Biochemist: The target is a TerB family tellurite resistance protein from an Ignavibacteria bacterium.

Target sequence: MFTQDESNYLRGLIILAAVDRDITESERRFIMDIGKKLGFERRYCAESIEGVLNNEYLDQTIPVFSNPNTAEKFLQDCYRLAMVDNQLNFKEASWINVVAINNNILHVEFMEDS

Starting minibinder: NPLTPEEEKERYIMFLLNIIEHLTIKLDQVKAEDPSSEEAAAEKEKQIRELREAIKKYKAKLSATIASP

Structural biologist: All the structures and binding effects here are computed predictions, not measurements.

Biochemist: E8R+N18A would impair recognition of the target. True?

Structural biologist: True, predicted recognition falls sharply. In the binder's first helix, Glu8 only grazes target Met83, while Asn18 rests on target Ala93 and hydrogen-bonds to Ser94 and Asn97. Alanine cannot make those bonds, but the mutant has no reliable pose, and either mutation could be responsible.

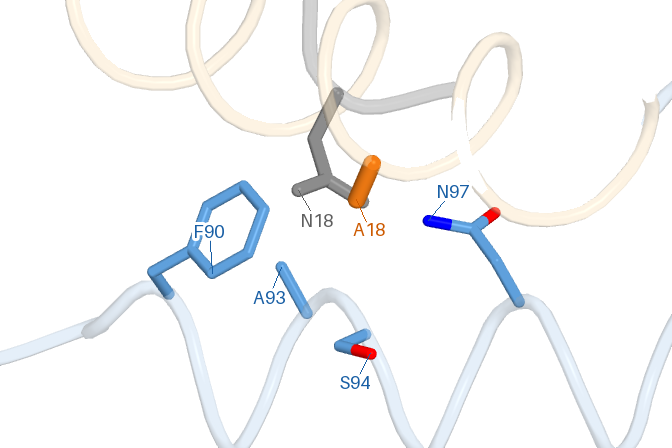
N18A beside target Phe90, Ala93, Ser94 and Asn97, with the old side chain gray, the new one orange and target residues blue. The close-ups each come from a single predicted structure, whose polar contacts are dashed; some don't hold up in repeat predictions, and the text doesn't count them.

Biochemist: What would you expect from M14V+F15L?

Structural biologist: Expect much weaker binding, with no dependable pose. On the first helix, Met14 lies against target Leu88, Asn89 and Phe90, and Phe15 against target Tyr79, Leu88, Ala93, Ile96 and Phe110. Smaller side chains may underfill this largely hydrophobic surface.

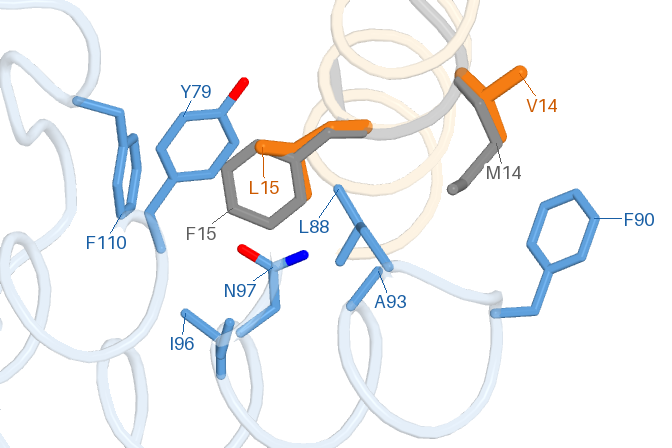
M14V+F15L overlaid on the earlier pose, near target Tyr79, Leu88, Phe90, Ala93, Ile96 and Phe110.

Biochemist: Would M14D+L51A compromise the binder's hold?

Structural biologist: Yes, severely, by prediction, and no clear binding mode emerges. Asp14 puts a charge where methionine meets target Leu88 and Phe90, while Ala51 shortens a second-helix side chain that touches target Leu106. Burying the charge is a plausible cost, though the effects aren't separated.

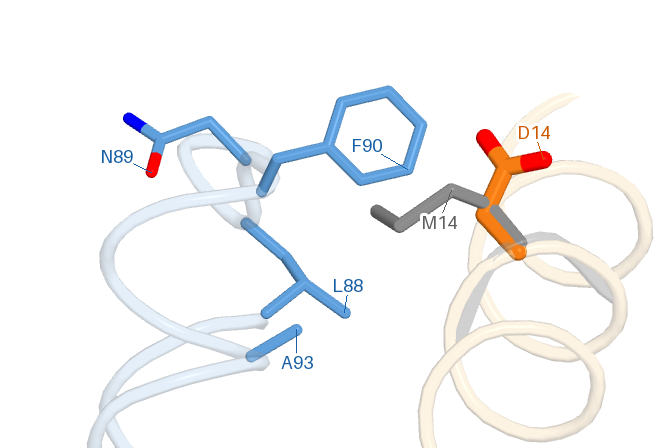
M14D overlaid on the earlier pose, near target Leu88, Asn89, Phe90 and Ala93.

Biochemist: Is the binder improved by Y58R?

Structural biologist: It appears not; predicted binding hardly changes. Tyr58, on the second helix, leans on target His107 and hydrogen-bonds to the Val108 backbone. Arginine keeps that bond and forms salt bridges with target Glu109 and Glu112. However, the pose shifts, and binder Leu3, Arg11 and Tyr12 leave target Asn86, Met83 and Tyr79 for other contacts or none. Gains and losses may cancel, and tyrosine stays.

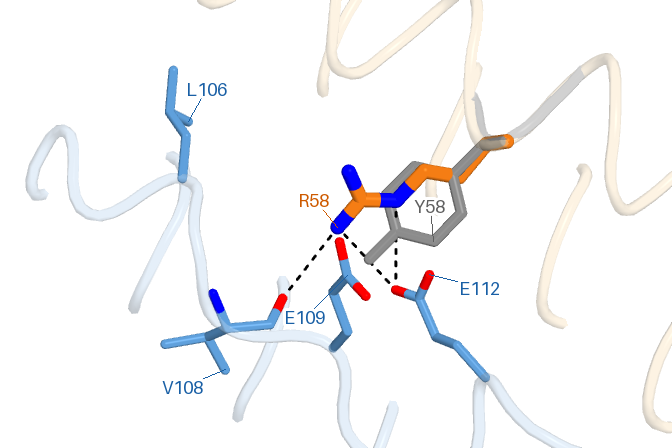
Y58R near target Leu106, Val108, Glu109 and Glu112, with the old binder overlaid on the new pose.

Biochemist: Tell me whether E50D binds better or worse than the working design, still our starting sequence.

Structural biologist: Neither; predicted binding is about equal, so it isn't adopted. Either acid at this second-helix position only brushes target Leu106, leaving little to gain or lose.

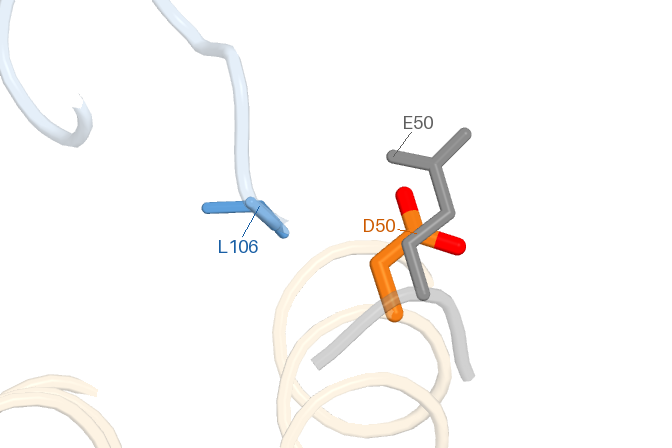
E50D beside target Leu106.

Biochemist: Y12Q+M14F would impair recognition. True?

Structural biologist: True, the prediction is far worse and gives no trustworthy pose. Gln12 removes a first-helix ring that lies against target Tyr79 and Met111. Phe14 remains hydrophobic, but may fit the target's Leu88–Phe90 stretch less easily than flexible methionine. Either could matter.

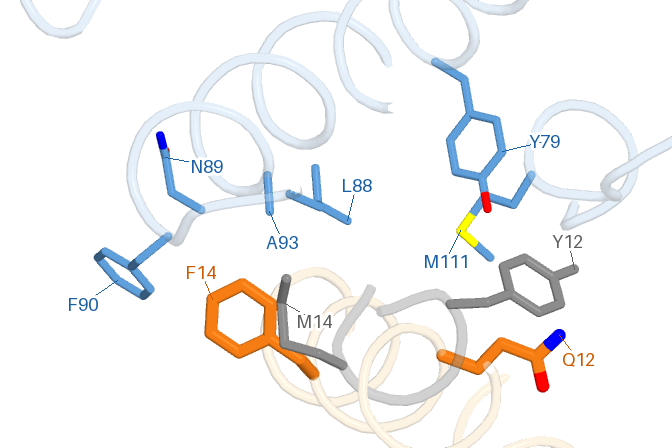
Y12Q+M14F near target Tyr79, Leu88, Asn89, Phe90, Ala93 and Met111.

Biochemist: What would you expect from N18Q+Y58E?

Structural biologist: Expect far weaker binding, without a settled pose. Gln18 lengthens the amide that bonds to target Ser94 and Asn97. Glu58 cannot donate a hydrogen bond to the target's Val108 backbone as tyrosine and arginine do, and might be repelled by target Glu109.

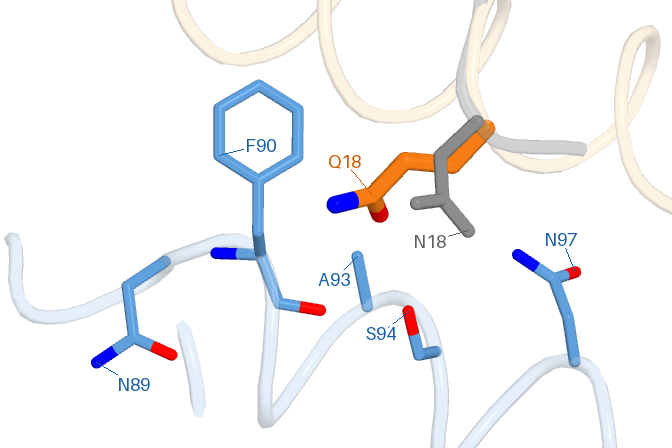
N18Q overlaid on the earlier pose, near target Asn89, Phe90, Ala93, Ser94 and Asn97.

Biochemist: Would H22Q compromise the hold?

Structural biologist: Unlikely; the predicted hold tightens greatly. His22, on the first helix, sits against target Ser94 and Asn97, whereas Gln22 contacts Val98. The binder shifts: Arg11 trades target Met83 for a salt bridge with Asp113, Tyr12 trades target Tyr79 for Glu112, and Leu3 leaves target Asn86. A flexible amide may let the helix settle better than a ring does. This becomes the working design.

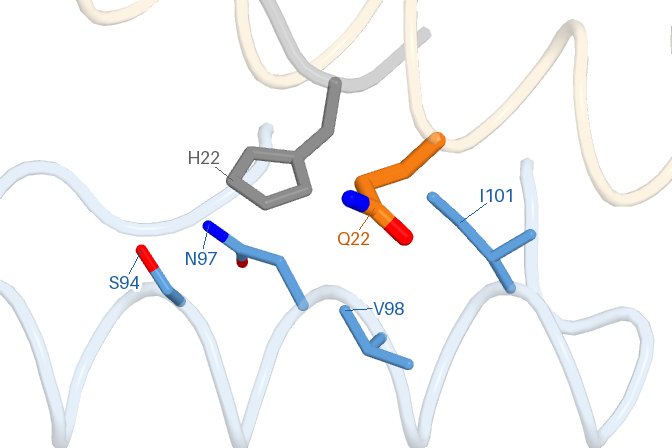
H22Q near target Ser94, Asn97, Val98 and Ile101.

Biochemist: Is that design improved by N18A+I19G?

Structural biologist: It appears so, with a large predicted gain. In the shifted pose, Asn18 only skims target Phe90 and Ser94, while Ala18 nestles against Phe90 and Ala93. Next along the helix, Ile19 presses on target Asn97 and Phe110, whereas Gly19 scarcely reaches Asn97. The pose moves again: binder Leu3 regains target Asn86, and Arg11 gives up target Asp113 for Met83 and Leu88.

Glycine usually destabilizes a helix, but less bulk here may allow a closer fit. Neither mutation earns the credit alone, and N18A's earlier poor showing came with a different partner and background. Both join H22Q in the working design.

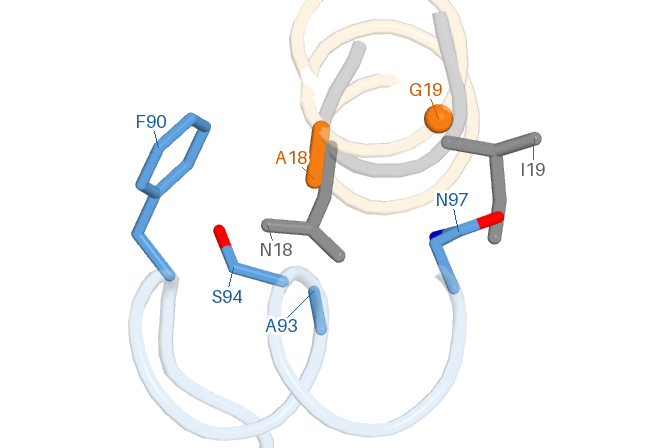
N18A+I19G near target Phe90, Ala93, Ser94 and Asn97, with the old binder overlaid on the new pose.

Biochemist: Does E21D leave binding better or worse?

Structural biologist: Neither, as modelled, so Glu21 stays. It rests on target Phe90 from the first helix, and the shorter aspartate hardly reaches that ring. The contact seems dispensable.

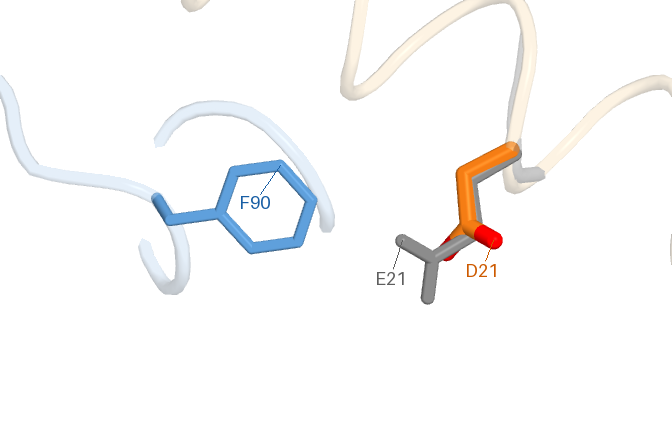
E21D beside target Phe90.

Biochemist: L3Q+G19L would impair recognition. True?

Structural biologist: True, with a steep predicted drop. Leu3, in the binder's opening loop, touches target Met83 and Asn86; glutamine hydrogen-bonds to Asn86 but loses Met83. Leu19 now presses on target Asn97, while binder Phe15 moves from target Tyr79 toward Leu88 and Val108, and binder Gln22 loses target Ser94. Restored bulk may displace the helix, though the loop mutation could contribute.

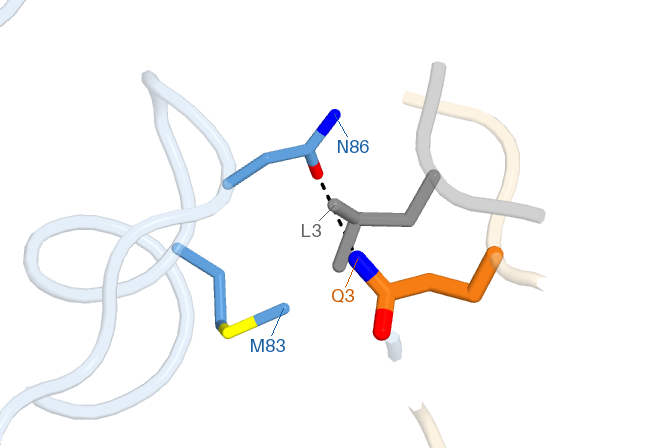
L3Q beside target Met83 and Asn86.

Biochemist: What would you expect from M14Y+Y58I?

Structural biologist: Expect much weaker binding. Tyr14 gains a hydrogen bond to the target's Phe90 backbone but loses methionine's contact with Leu88. In the working design, Tyr58 hydrogen-bonds to target Asn97 and rests on Val108; isoleucine keeps only the Val108 contact. Binder Lys61 also loses packing against target Glu109. The new bond apparently doesn't compensate.

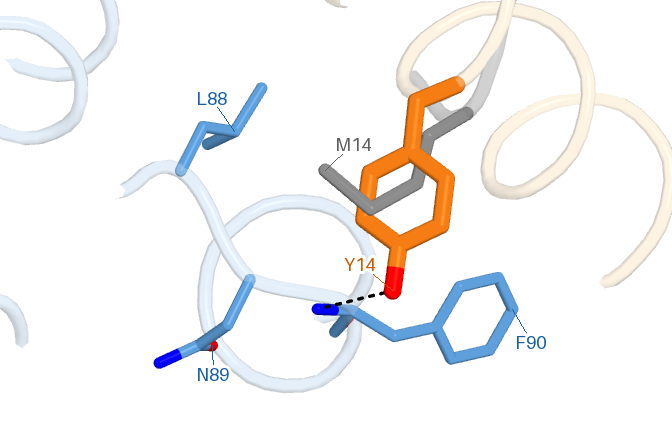
M14Y near target Leu88, Asn89 and Phe90.

Biochemist: Would L3M+A54D compromise the hold?

Structural biologist: Yes, heavily, in the prediction. Met3 still touches target Met83 and Asn86, and Asp54, on the second helix, still touches target Leu106, so the contacts explain little. A charge against leucine may be costly. Binder Phe15 also loses target Met111, and binder Lys61 its packing on target Glu109.

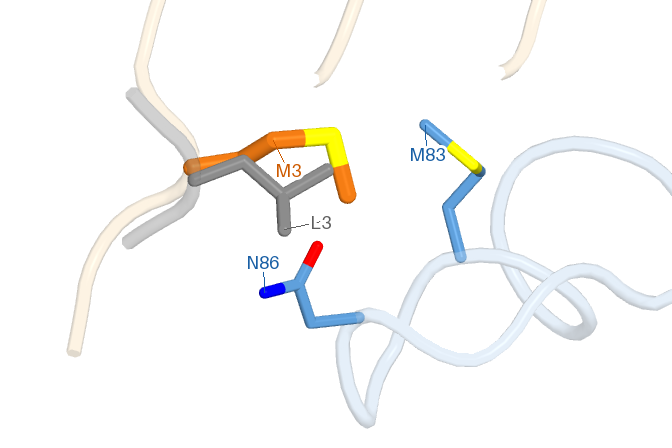
L3M beside target Met83 and Asn86.

Biochemist: Is the binder improved by Y58L?

Structural biologist: It appears not; predicted binding worsens, though less drastically. Leucine keeps target Val108 but cannot hydrogen-bond to Asn97, and binder Lys61 loses its salt bridge with target Glu109. Since arginine is tolerated in the starting design, this position may favor a long hydrogen-bond donor.

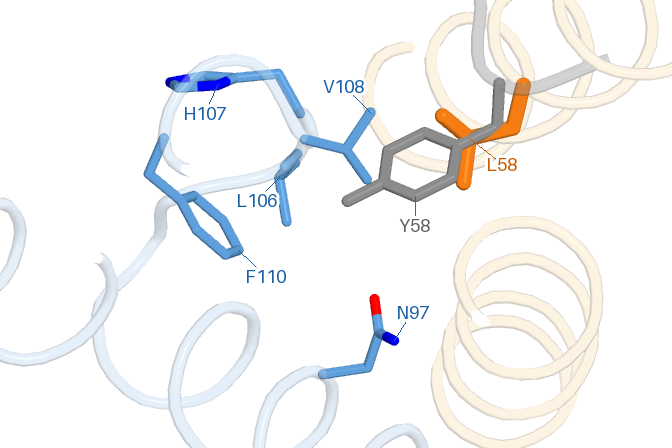
Y58L near target Asn97, Leu106, His107, Val108 and Phe110.

Biochemist: Tell me whether E21V+Q22K binds better or worse than the working design.

Structural biologist: Far worse, as computed, with no convincing pose. Valine, a poor helix former, replaces the glutamate beside target Phe90. Lysine brings a charge where Gln22 now fits against target Ser94, Asn97 and Val98. The tolerance of E21D makes me suspect the lysine, but valine isn't cleared.

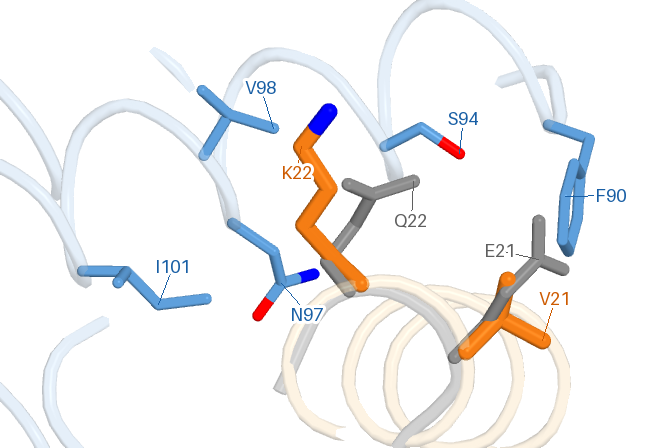
E21V+Q22K overlaid on the earlier pose, near target Phe90, Ser94, Asn97, Val98 and Ile101.

Biochemist: E50D, now in this working design, would impair recognition. True?

Structural biologist: Not true; predicted recognition stays steady. Both acids again just graze target Leu106, and Glu50 is retained.

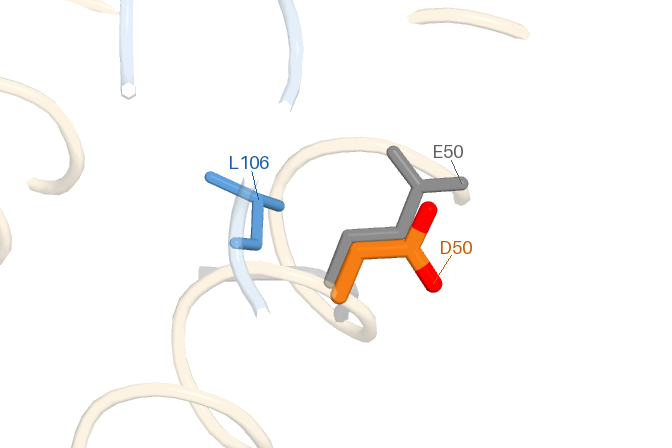
E50D in the working design, beside target Leu106.

Biochemist: What would you expect from E50V+L51N?

Structural biologist: Expect roughly unchanged binding, so neither is kept. Val50 skims target Leu106 as glutamate does. Leu51 also only brushes it by now, and asparagine makes no lasting target contact. Both positions seem peripheral.

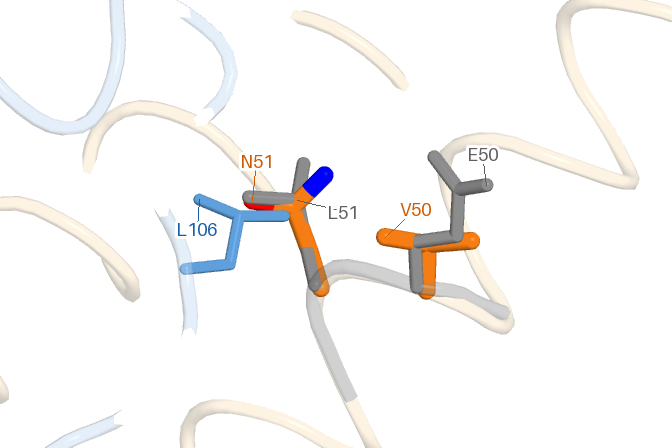
E50V+L51N near target Leu106.

Biochemist: Would G19Q+K61Y compromise the hold?

Structural biologist: Yes, the predicted hold is far weaker, and no reliable pose forms. Gln19 adds bulk facing target Asn97. Lys61, on the second helix, lies against target Val108 and forms a salt bridge with Glu109, which tyrosine cannot do. Crowding, the lost charge or both could explain it.

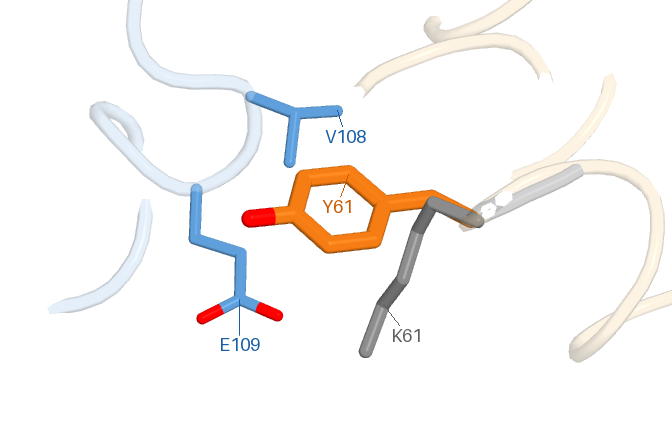
K61Y overlaid on the earlier pose, near target Val108 and Glu109.

Biochemist: Which design comes out best overall?

Structural biologist: The one carrying N18A+I19G+H22Q, which has a confidently modelled interface and is predicted to bind far better than the start.

Final sequence: NPLTPEEEKERYIMFLLAGIEQLTIKLDQVKAEDPSSEEAAAEKEKQIRELREAIKKYKAKLSATIASP

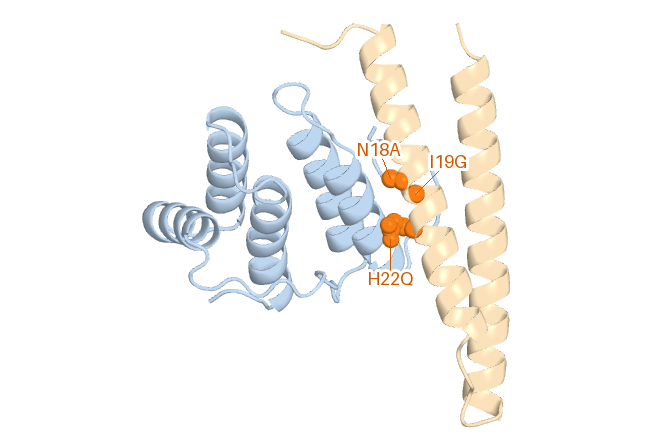
The final complex, with the target pale blue, the binder pale orange and side chains that differ from the start as orange spheres.

Biochemist: So what does this target want from a binder?

Structural biologist: The predictions favor a first helix with Met14 against target Leu88–Phe90 and Phe15 among target Tyr79, Ala93, Ile96, Phe110 and Met111. They favor tiny side chains at binder positions 18 and 19, facing target Ala93 and Asn97, and neutral, flexible Gln22 by target Val98. Binder Leu3 and Arg11 cover target Met83, Tyr12 meets target Met111, and Leu23 and Lys26 reach target Ile101.

On the second helix, they favor small, nonpolar Ala54 against target Leu106, a hydrogen-bond donor such as Tyr58 toward target Asn97, and positive Lys61 for target Glu109. Binder positions 50 and 51 look permissive, and 21 accepts either acid.

They argue against a purely aliphatic residue at 58 and, less firmly because the evidence comes from paired mutations, against replacing Met14 or Phe15, restoring bulk at 19, adding charge at 22 or 54, or removing it at 61.